The target is an integrase core domain-containing protein from Bacilli.

Target sequence: MSVLVSDLTYVKVGNRWNYICFLIDLYNREIVGYSIGEKKDAALVQRAFASVKYPLGQVKVFHTNRGSEFKNVGIDELLSKYKIKRSLSQKGDPYDNAVAEATFKILKKVV

Starting nanobody, numbered sequentially along the chain: EVQLQASGGGLVQAGGSLRLSCAASRSISRLILMGWYRQAPGKQRELVASIFEDGRTLYPDSVKGRFAISRDNAENTVYLQMNSLKPEDTAVYYCNTITSSGRDFWGQGTQVTVSS

Co-folded model of the target and the binder:
Amino acid sequence: MSVLVSDLTYVKVGNRWNYICFLIDLYNREIVGYSIGEKKDAALVQRAFASVKYPLGQVKVFHTNRGSEFKNVGIDELLSKYKIKRSLSQKGDPYDNAVAEATFKILKKVV
Amino acid sequence: EVQLQASGGGLVQAGGSLRLSCAASRSISRLILMGWYRQAPGKQRELVASIFEDGRTLYPDSVKGRFAISRDNAENTVYLQMNSLKPEDTAVYYCNTITSSGRDFWGQGTQVTVSS
């Protein structure tokens, strides 16, 4: 579990939005952590990391888009604690979020 | 590949209760999320309840307090206890799962009909 890929999706449950953060192991394409919340914020992402059952010390790269839920002081401190390098998506980025996008498409179809 | 089998639907009077079950076939991937959705004629499918492998649940306000989702991870089975049923709960109920490989699978529907 060297590279974690993450993105958020939202689902409308009744009249309220809920956001789901997935952490996906890029190489085996497995969801290794997740979180749910009503707010799209750093705390949501931090809870997803806390849910990972495997040692985070094996993670070398955390790859996301440039959303403020990922690019903030709280996440910077978390990544620094585990010595994880930040990677941000751009056109042609080798760490593309295709697996996370496929998962999110499934969730959006059912809401 | 996960196969899902839903059961427990039927006809019930308003105010009554039903319990739906959905058994998933054995899977190499973990069943991260299991849920129940419903679709009434002419309407879009909507989420009724979801439960993660750690037991956290989601409910829309329309069923909150009346419906309870639970799961048995050892048996790969999800349940929906539906209490205080209303005619507007009438729909075909579908179970689904999202696996750790990021794929979703859907069961066949079970009809729930609530008469006034």

None of these binders has been made or tested, and every structure and outcome is a computed prediction.

## Mutant 1

In the binder's CDR3, Ser101 only grazes target Arg29 and Glu30. What follows from mutating serine 101 to glutamine?

Prediction: The mutant ranks higher than the start and becomes the running best. Gln101 brushes target Arg29 and Thr103. Elsewhere, binder Asp54 gains packing on target Tyr34, while binder Ile98 loses it on target Ile106. Glutamine makes no firm contact, so the benefit may be indirect.

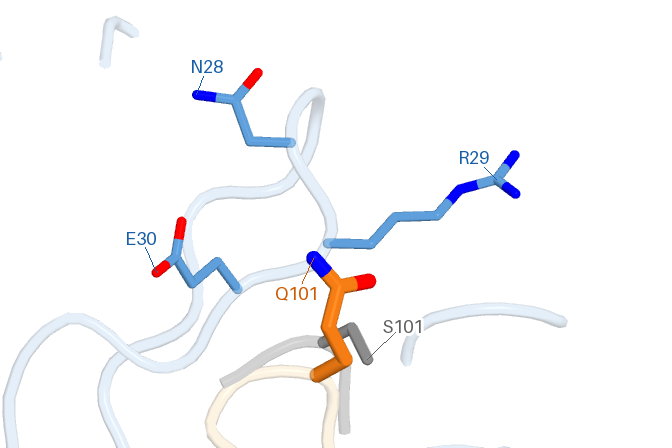
Serine 101 to glutamine near target Asn28, Arg29 and Glu30, with the old side chain gray, the new one orange and target residues blue. Here and below, any dashes link polar atoms that lie close in one sampled model; only those that persist from model to model count as bonds in the text.

## Mutant 2

CDR3's Ser100 packs against and hydrogen-bonds to target Glu30, and pairs backbone to backbone with target Ile31. What does serine 100 to glycine do?

Prediction: Predicted binding is reduced, and serine stays. Glycine keeps the backbone bond but loses both contacts with Glu30. That loss, perhaps with added loop flexibility, probably accounts for the drop.

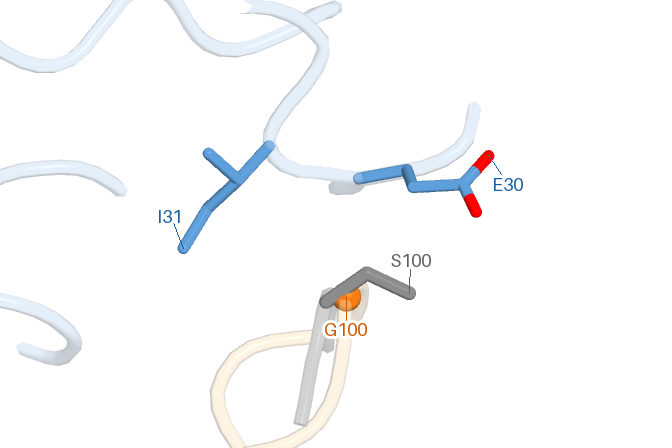
Serine 100 to glycine, with target Glu30 and Ile31.

## Mutant 3

Binder Ile32 (CDR1) packs on target Tyr34, Arg56 (CDR2) rests on target Ile36 and bonds to its backbone, and Gly102 (CDR3) skims target Ile31, Thr103 and Ile106. How do isoleucine 32 to valine, arginine 56 to aspartate and glycine 102 to threonine fare together?

Prediction: The mutant ranks lower and is dropped. Val32 still meets Tyr34, and Thr102 packs on target Ile31, Thr103 and Leu107, but Asp56 hardly reaches Ile36. Aspartate cannot replace arginine as a hydrogen-bond donor, a plausible cost, although no mutation is isolated here.

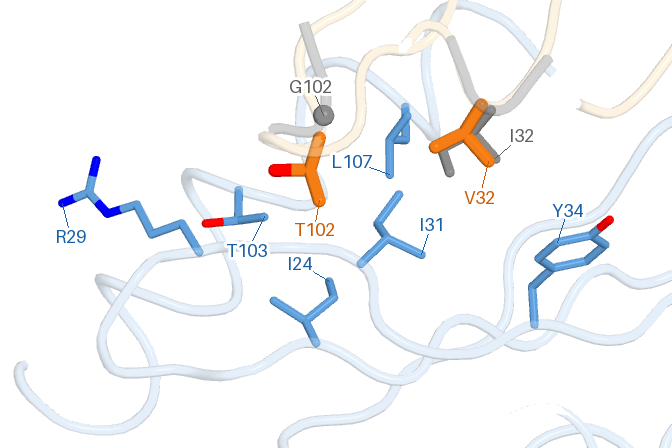
Glycine 102 to threonine and isoleucine 32 to valine, with target Ile31, Tyr34, Thr103 and Leu107.

## Mutant 4

Binder Leu33 (CDR1) has no consistent contact, Leu58 (CDR2) lies against target Val13 and Ile36, and Asn96 (CDR3) grazes target Val110. What comes of combining leucine 33 to phenylalanine, leucine 58 to histidine and asparagine 96 to tryptophan?

Prediction: The modelled interface deteriorates sharply, with no reliable binding pose, and the running best stands. Polar histidine may suit the aliphatic patch poorly, or the other two rings may crowd their surroundings.

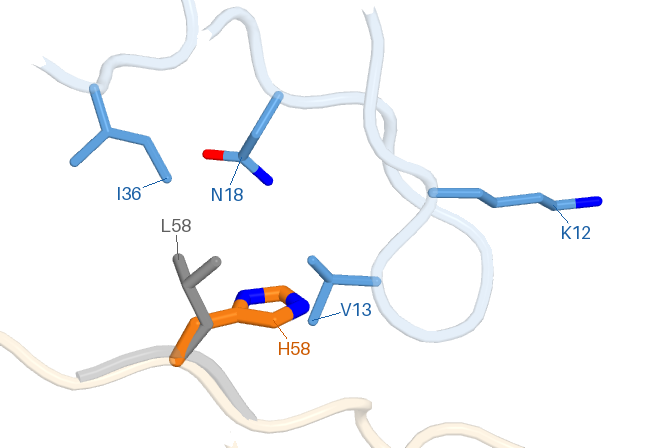
Leucine 58 to histidine, overlaid on the earlier design's pose, with target Lys12, Val13, Asn18 and Ile36.

## Mutant 5

CDR2's Glu53 packs on target Tyr34 and hydrogen-bonds to it through its own backbone. What is expected of glutamate 53 to tyrosine?

Prediction: It is predicted to be severely damaging and is not kept. The binder cannot be placed with confidence. A bulky ring may not fit beside Tyr34, and the mutation also removes a negative charge near target Lys53.

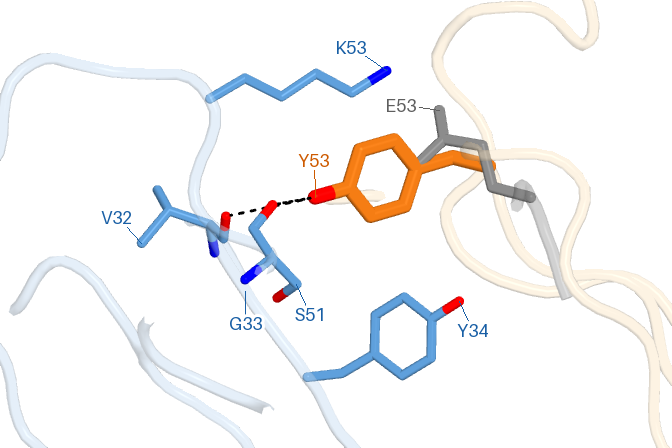
Glutamate 53 to tyrosine, with target Val32, Tyr34, Ser51 and Lys53.

## Mutant 6

Phe52 in CDR2 lies against target Tyr34 and Ile36. How does phenylalanine 52 to threonine compare?

Prediction: Predicted affinity is higher, making this the running best. Thr52 packs only on Tyr34, but its neighbors adjust. Binder Ile32 gains packing on target Ile31 and a backbone bond to Tyr34, and binder Glu53 adds a side-chain bond to Tyr34. Binder Asp54 lets go of Tyr34, and framework Tyr37 loses a bond to target Val110. The smaller residue probably lets the loops settle more closely around Tyr34.

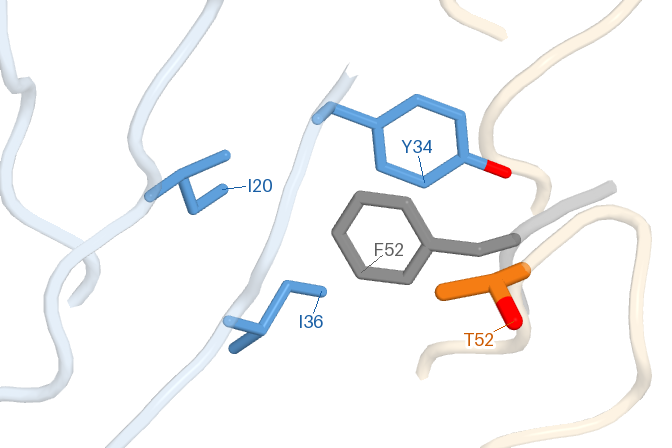
Phenylalanine 52 to threonine, with target Ile20, Tyr34 and Ile36.

## Mutant 7

CDR3's Arg103 makes glancing contact with target Ile106. Does arginine 103 to asparagine change anything?

Prediction: Predicted binding is essentially unchanged, and arginine is retained. Asn103 has no lasting target contact, suggesting that this position contributes little.

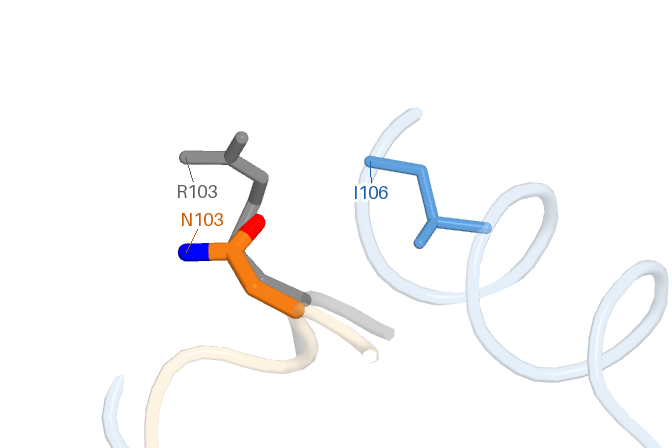
Arginine 103 to asparagine, with target Ile106.

## Mutant 8

Binder Glu53 now hydrogen-bonds to target Tyr34 through both backbone and side chain. What happens with glutamate 53 to aspartate, which keeps the charge on a shorter arm?

Prediction: The mutant ranks far lower, so glutamate stays. Asp53 nevertheless makes both bonds, and the contacts do not explain the drop.

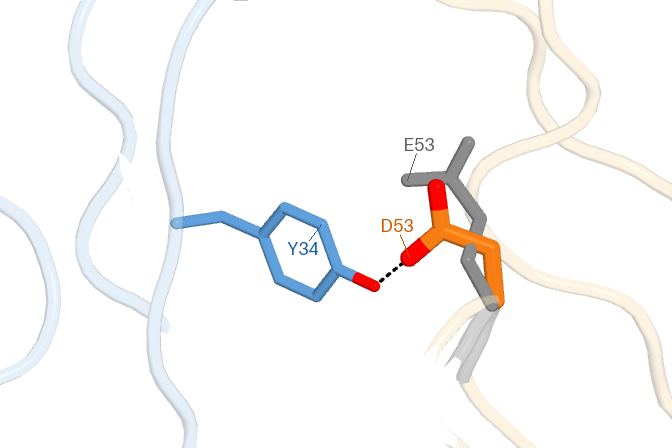
Glutamate 53 to aspartate, with target Tyr34.

## Mutant 9

Binder Ile32 packs against target Ile31 and Tyr34, and its backbone bonds to the latter. What is the effect of isoleucine 32 to tyrosine?

Prediction: Predicted binding is greatly reduced, and the mutation is discarded. No dependable pose emerges. The site probably lacks room for a long, rigid ring with a polar tip.

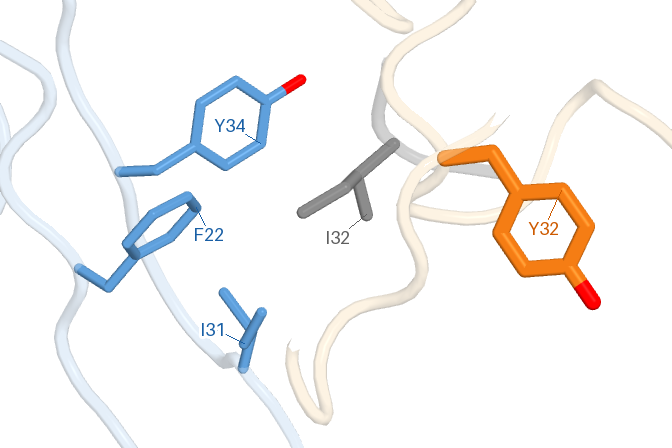
Isoleucine 32 to tyrosine, overlaid on the earlier design's pose, with target Phe22, Ile31 and Tyr34.

## Mutant 10

At the same site, against target Ile31 and Tyr34, how does the binder respond to isoleucine 32 to threonine?

Prediction: This too ranks far lower, with an uncertain pose, and isoleucine remains. Threonine keeps the branching but trades nonpolar surface for a hydroxyl. Together with tyrosine, it suggests that the site needs a medium-sized hydrophobic side chain.

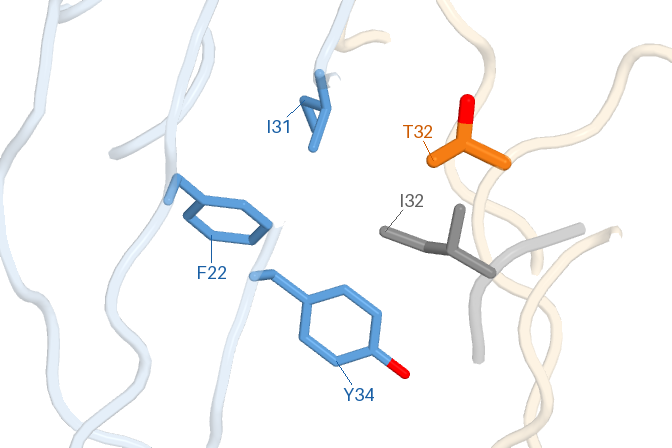
Isoleucine 32 to threonine, with target Phe22, Ile31 and Tyr34.

## Mutant 11

Binder Ser100 rests on target Glu30 and pairs with the backbone of target Ile31. Where does serine 100 to proline lead?

Prediction: The modelled interface deteriorates badly, and the running best holds. A backbone bond to Ile31 survives, but the Glu30 packing goes. Binder Arg30 and Glu53 lose bonds to target Ile31 and Tyr34 respectively, and binder Ile98 leaves target Val110, though binder Leu33 gains packing on Tyr34. Proline's constrained backbone may distort the loop where it meets the target strand.

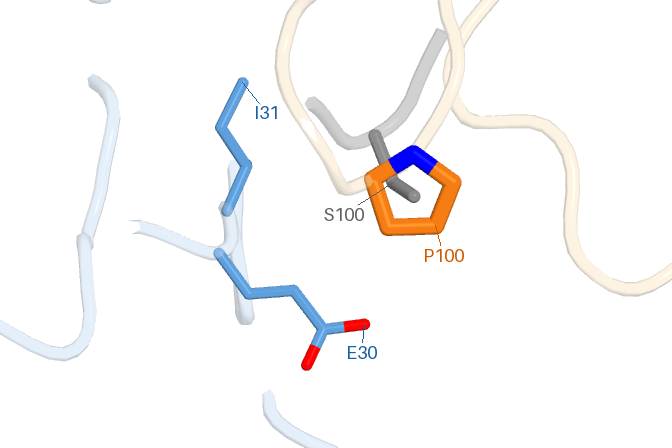
Serine 100 to proline, with target Glu30 and Ile31.

## Mutant 12

CDR2's Tyr59 just brushes target Val13. How does tyrosine 59 to histidine rank?

Prediction: It is predicted to be tolerated but offers no gain, so it is not adopted. His59 touches Val13 just as lightly, and either ring seems adequate at this fringe.

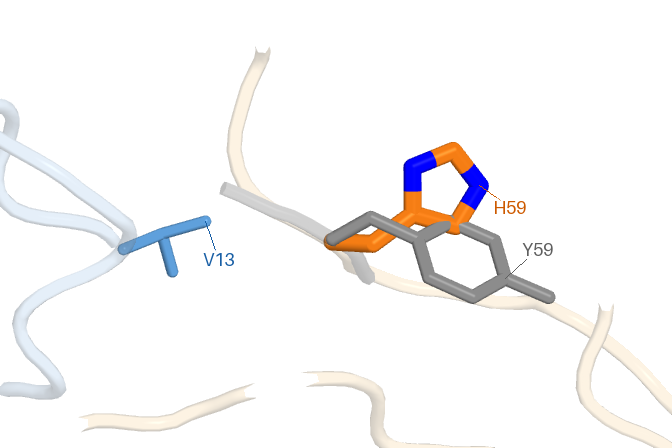
Tyrosine 59 to histidine, with target Val13.

## Mutant 13

Binder Glu53 bonds to target Tyr34, Ile98 (CDR3) packs on target Val110, and Ser100 engages target Glu30 and Ile31. What results from glutamate 53 to methionine, isoleucine 98 to tyrosine and serine 100 to threonine?

Prediction: Predicted affinity is much lower, with no trustworthy pose, and none is carried forward. Methionine gives up the carboxylate that bonded to Tyr34, while the other two add bulk to CDR3. Any of them could be responsible.

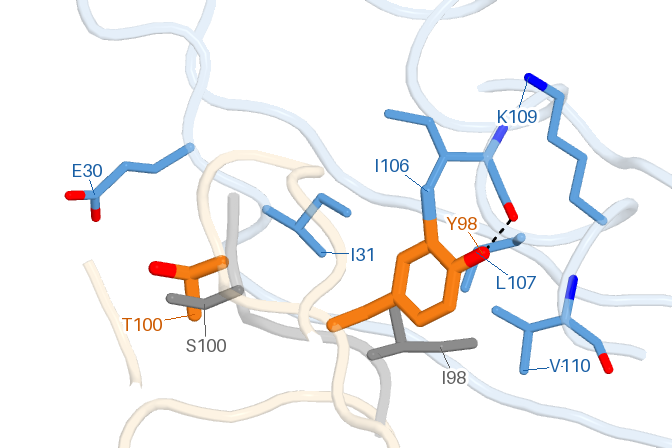
Isoleucine 98 to tyrosine and serine 100 to threonine, with target Glu30, Ile31, Ile106, Leu107 and Val110.

## Mutant 14

Binder Ile32 packs on target Ile31 and Tyr34, Arg56 now sits near the like-charged target Arg47, and Leu58 contacts target Ile36. What do isoleucine 32 to leucine, arginine 56 to lysine and leucine 58 to isoleucine do together?

Prediction: The modelled interface improves, and all three enter the running best. Leu32 preserves the old contacts, Lys56 bonds to the backbone of Ile36, and Ile58 spans target Val13 and Ile36. Binder Leu33 gains packing on Tyr34. In exchange, binder Arg30 loses a salt bridge to target Glu30 and a bond to Ile31, and binder Ile98 leaves target Val110. Less repulsion and better hydrophobic fit are plausible reasons, but the credit cannot be divided.

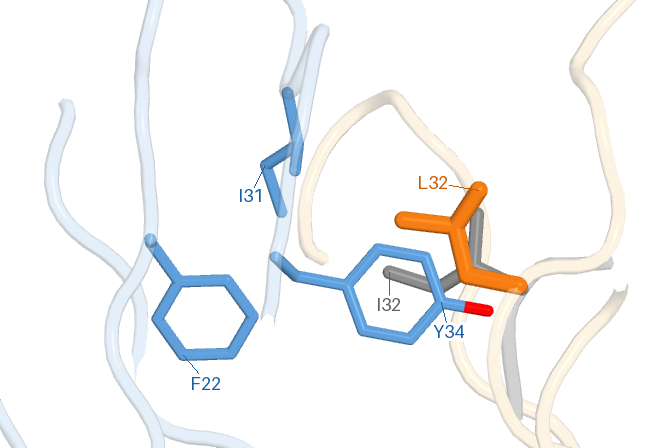
Isoleucine 32 to leucine, with target Phe22, Ile31 and Tyr34.

## Mutant 15

Binder Tyr59, Ile98 and Thr99 lightly touch target Val13, Leu107 and Ile31, respectively. What is the outcome of tyrosine 59 to leucine, isoleucine 98 to proline and threonine 99 to valine?

Prediction: The set is predicted to be very damaging and is dropped. The pose becomes unreliable, which such faint contacts do not explain. Proline may reshape CDR3, though its effect is not isolated.

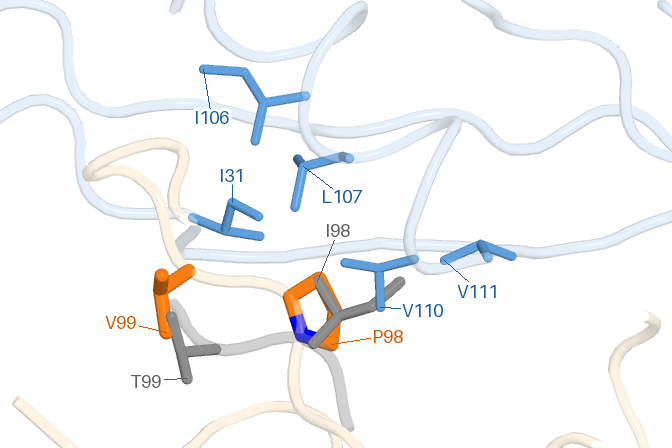
Isoleucine 98 to proline and threonine 99 to valine, with target Ile31, Ile106, Leu107 and Val110.

## Mutant 16

Binder Ile28 (CDR1) and Asp104 (CDR3) have no persistent contacts, while Glu53 bonds to target Tyr34 and now forms a salt bridge with target Lys53. How do isoleucine 28 to serine, glutamate 53 to aspartate and aspartate 104 to histidine compare?

Prediction: The mutant ranks about level with the running best, which stays. Ser28 has no steady contact, and His104 packs on target Val110. Asp53 keeps its bonds to Tyr34 and packs against it, but the salt bridge goes, as does binder Leu32's backbone bond to Tyr34. Gains and losses may cancel.

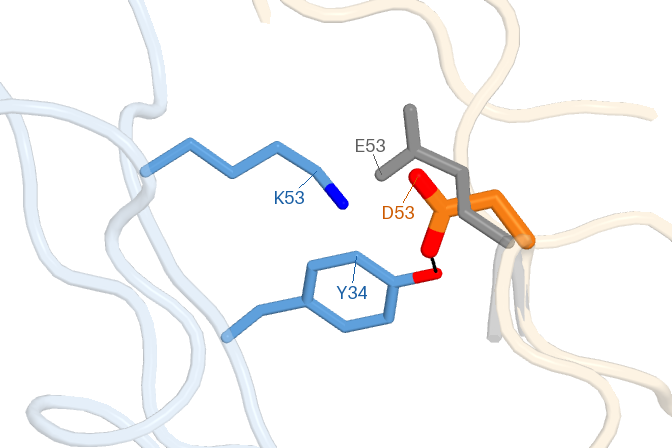
Glutamate 53 to aspartate, with target Tyr34 and Lys53.

## Mutant 17

CDR3's Thr99 is in slight contact with target Ile31. What does threonine 99 to tyrosine bring?

Prediction: Predicted binding is sharply reduced, with no convincing pose, so threonine stays. The large ring may collide with the target or displace neighboring Ser100 from its backbone pairing.

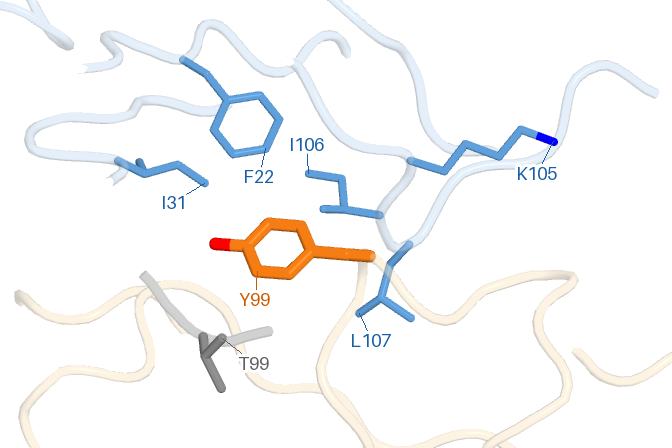
Threonine 99 to tyrosine, overlaid on the earlier design's pose, with target Phe22, Ile31, Lys105, Ile106 and Leu107.

## Mutant 18

With binder Glu53 engaging target Tyr34 and Lys53, what does glutamate 53 to aspartate do by itself?

Prediction: Predicted affinity is about the same, and glutamate is kept. As in mutant 16, Asp53 bonds to and packs on Tyr34, while the salt bridge and Leu32's backbone bond disappear. The same mutation ranks far lower in mutant 8, so its effect apparently depends on the surrounding residues.

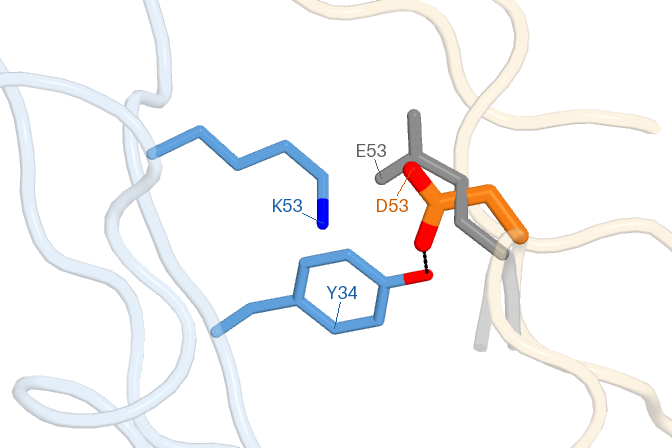
Glutamate 53 to aspartate alone, with target Tyr34 and Lys53.

## What the predictions favor

The best design overall is mutant 14, which carries Leu32, Thr52, Lys56, Ile58 and Gln101. It ranks far higher than the start, and its modelled interface is moderately confident.

Final sequence: EVQLQASGGGLVQAGGSLRLSCAASRSISRLLLMGWYRQAPGKQRELVASITEDGKTIYPDSVKGRFAISRDNAENTVYLQMNSLKPEDTAVYYCNTITSQGRDFWGQGTQVTVSS

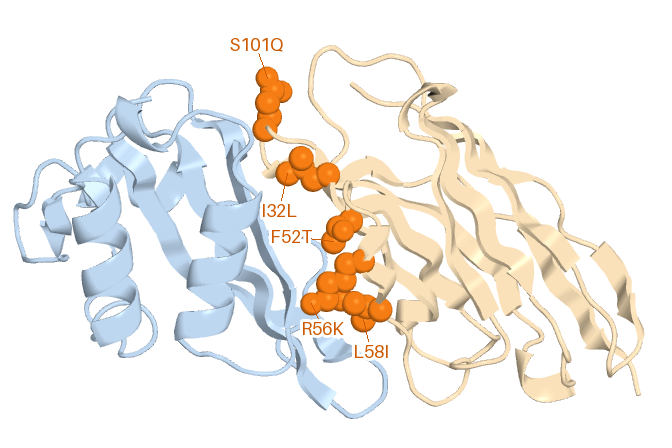
The whole final complex, with the target pale blue, the binder pale orange and side chains that differ from the start as orange spheres.

The predictions favor a binder built around target Ile31, Tyr34 and Ile36. Tyr34 is best met by a medium-sized aliphatic residue at binder position 32, supported by Leu33, with threonine rather than phenylalanine at 52. Glutamate is the safest choice at 53, where it bonds to Tyr34 and pairs with target Lys53. Aspartate is tolerated there only in some settings.

Toward target Val13 and Ile36, the combined mutants point to an aliphatic residue at binder position 58 and a hydrogen-bond donor such as lysine at 56. Framework Leu47 and Pro60 also cover Val13, and framework Asp61 forms a salt bridge with target Arg16. In CDR3, serine is favored at 100, where the backbone pairs with target Ile31, and glutamine outranks serine at 101.

The predictions argue against tyrosine at binder positions 32, 53 and 99, threonine at 32, and glycine or proline at 100. Positions 59 and 103 accept the single mutations tried, but Thr99 shows that a light contact does not guarantee room for a larger side chain.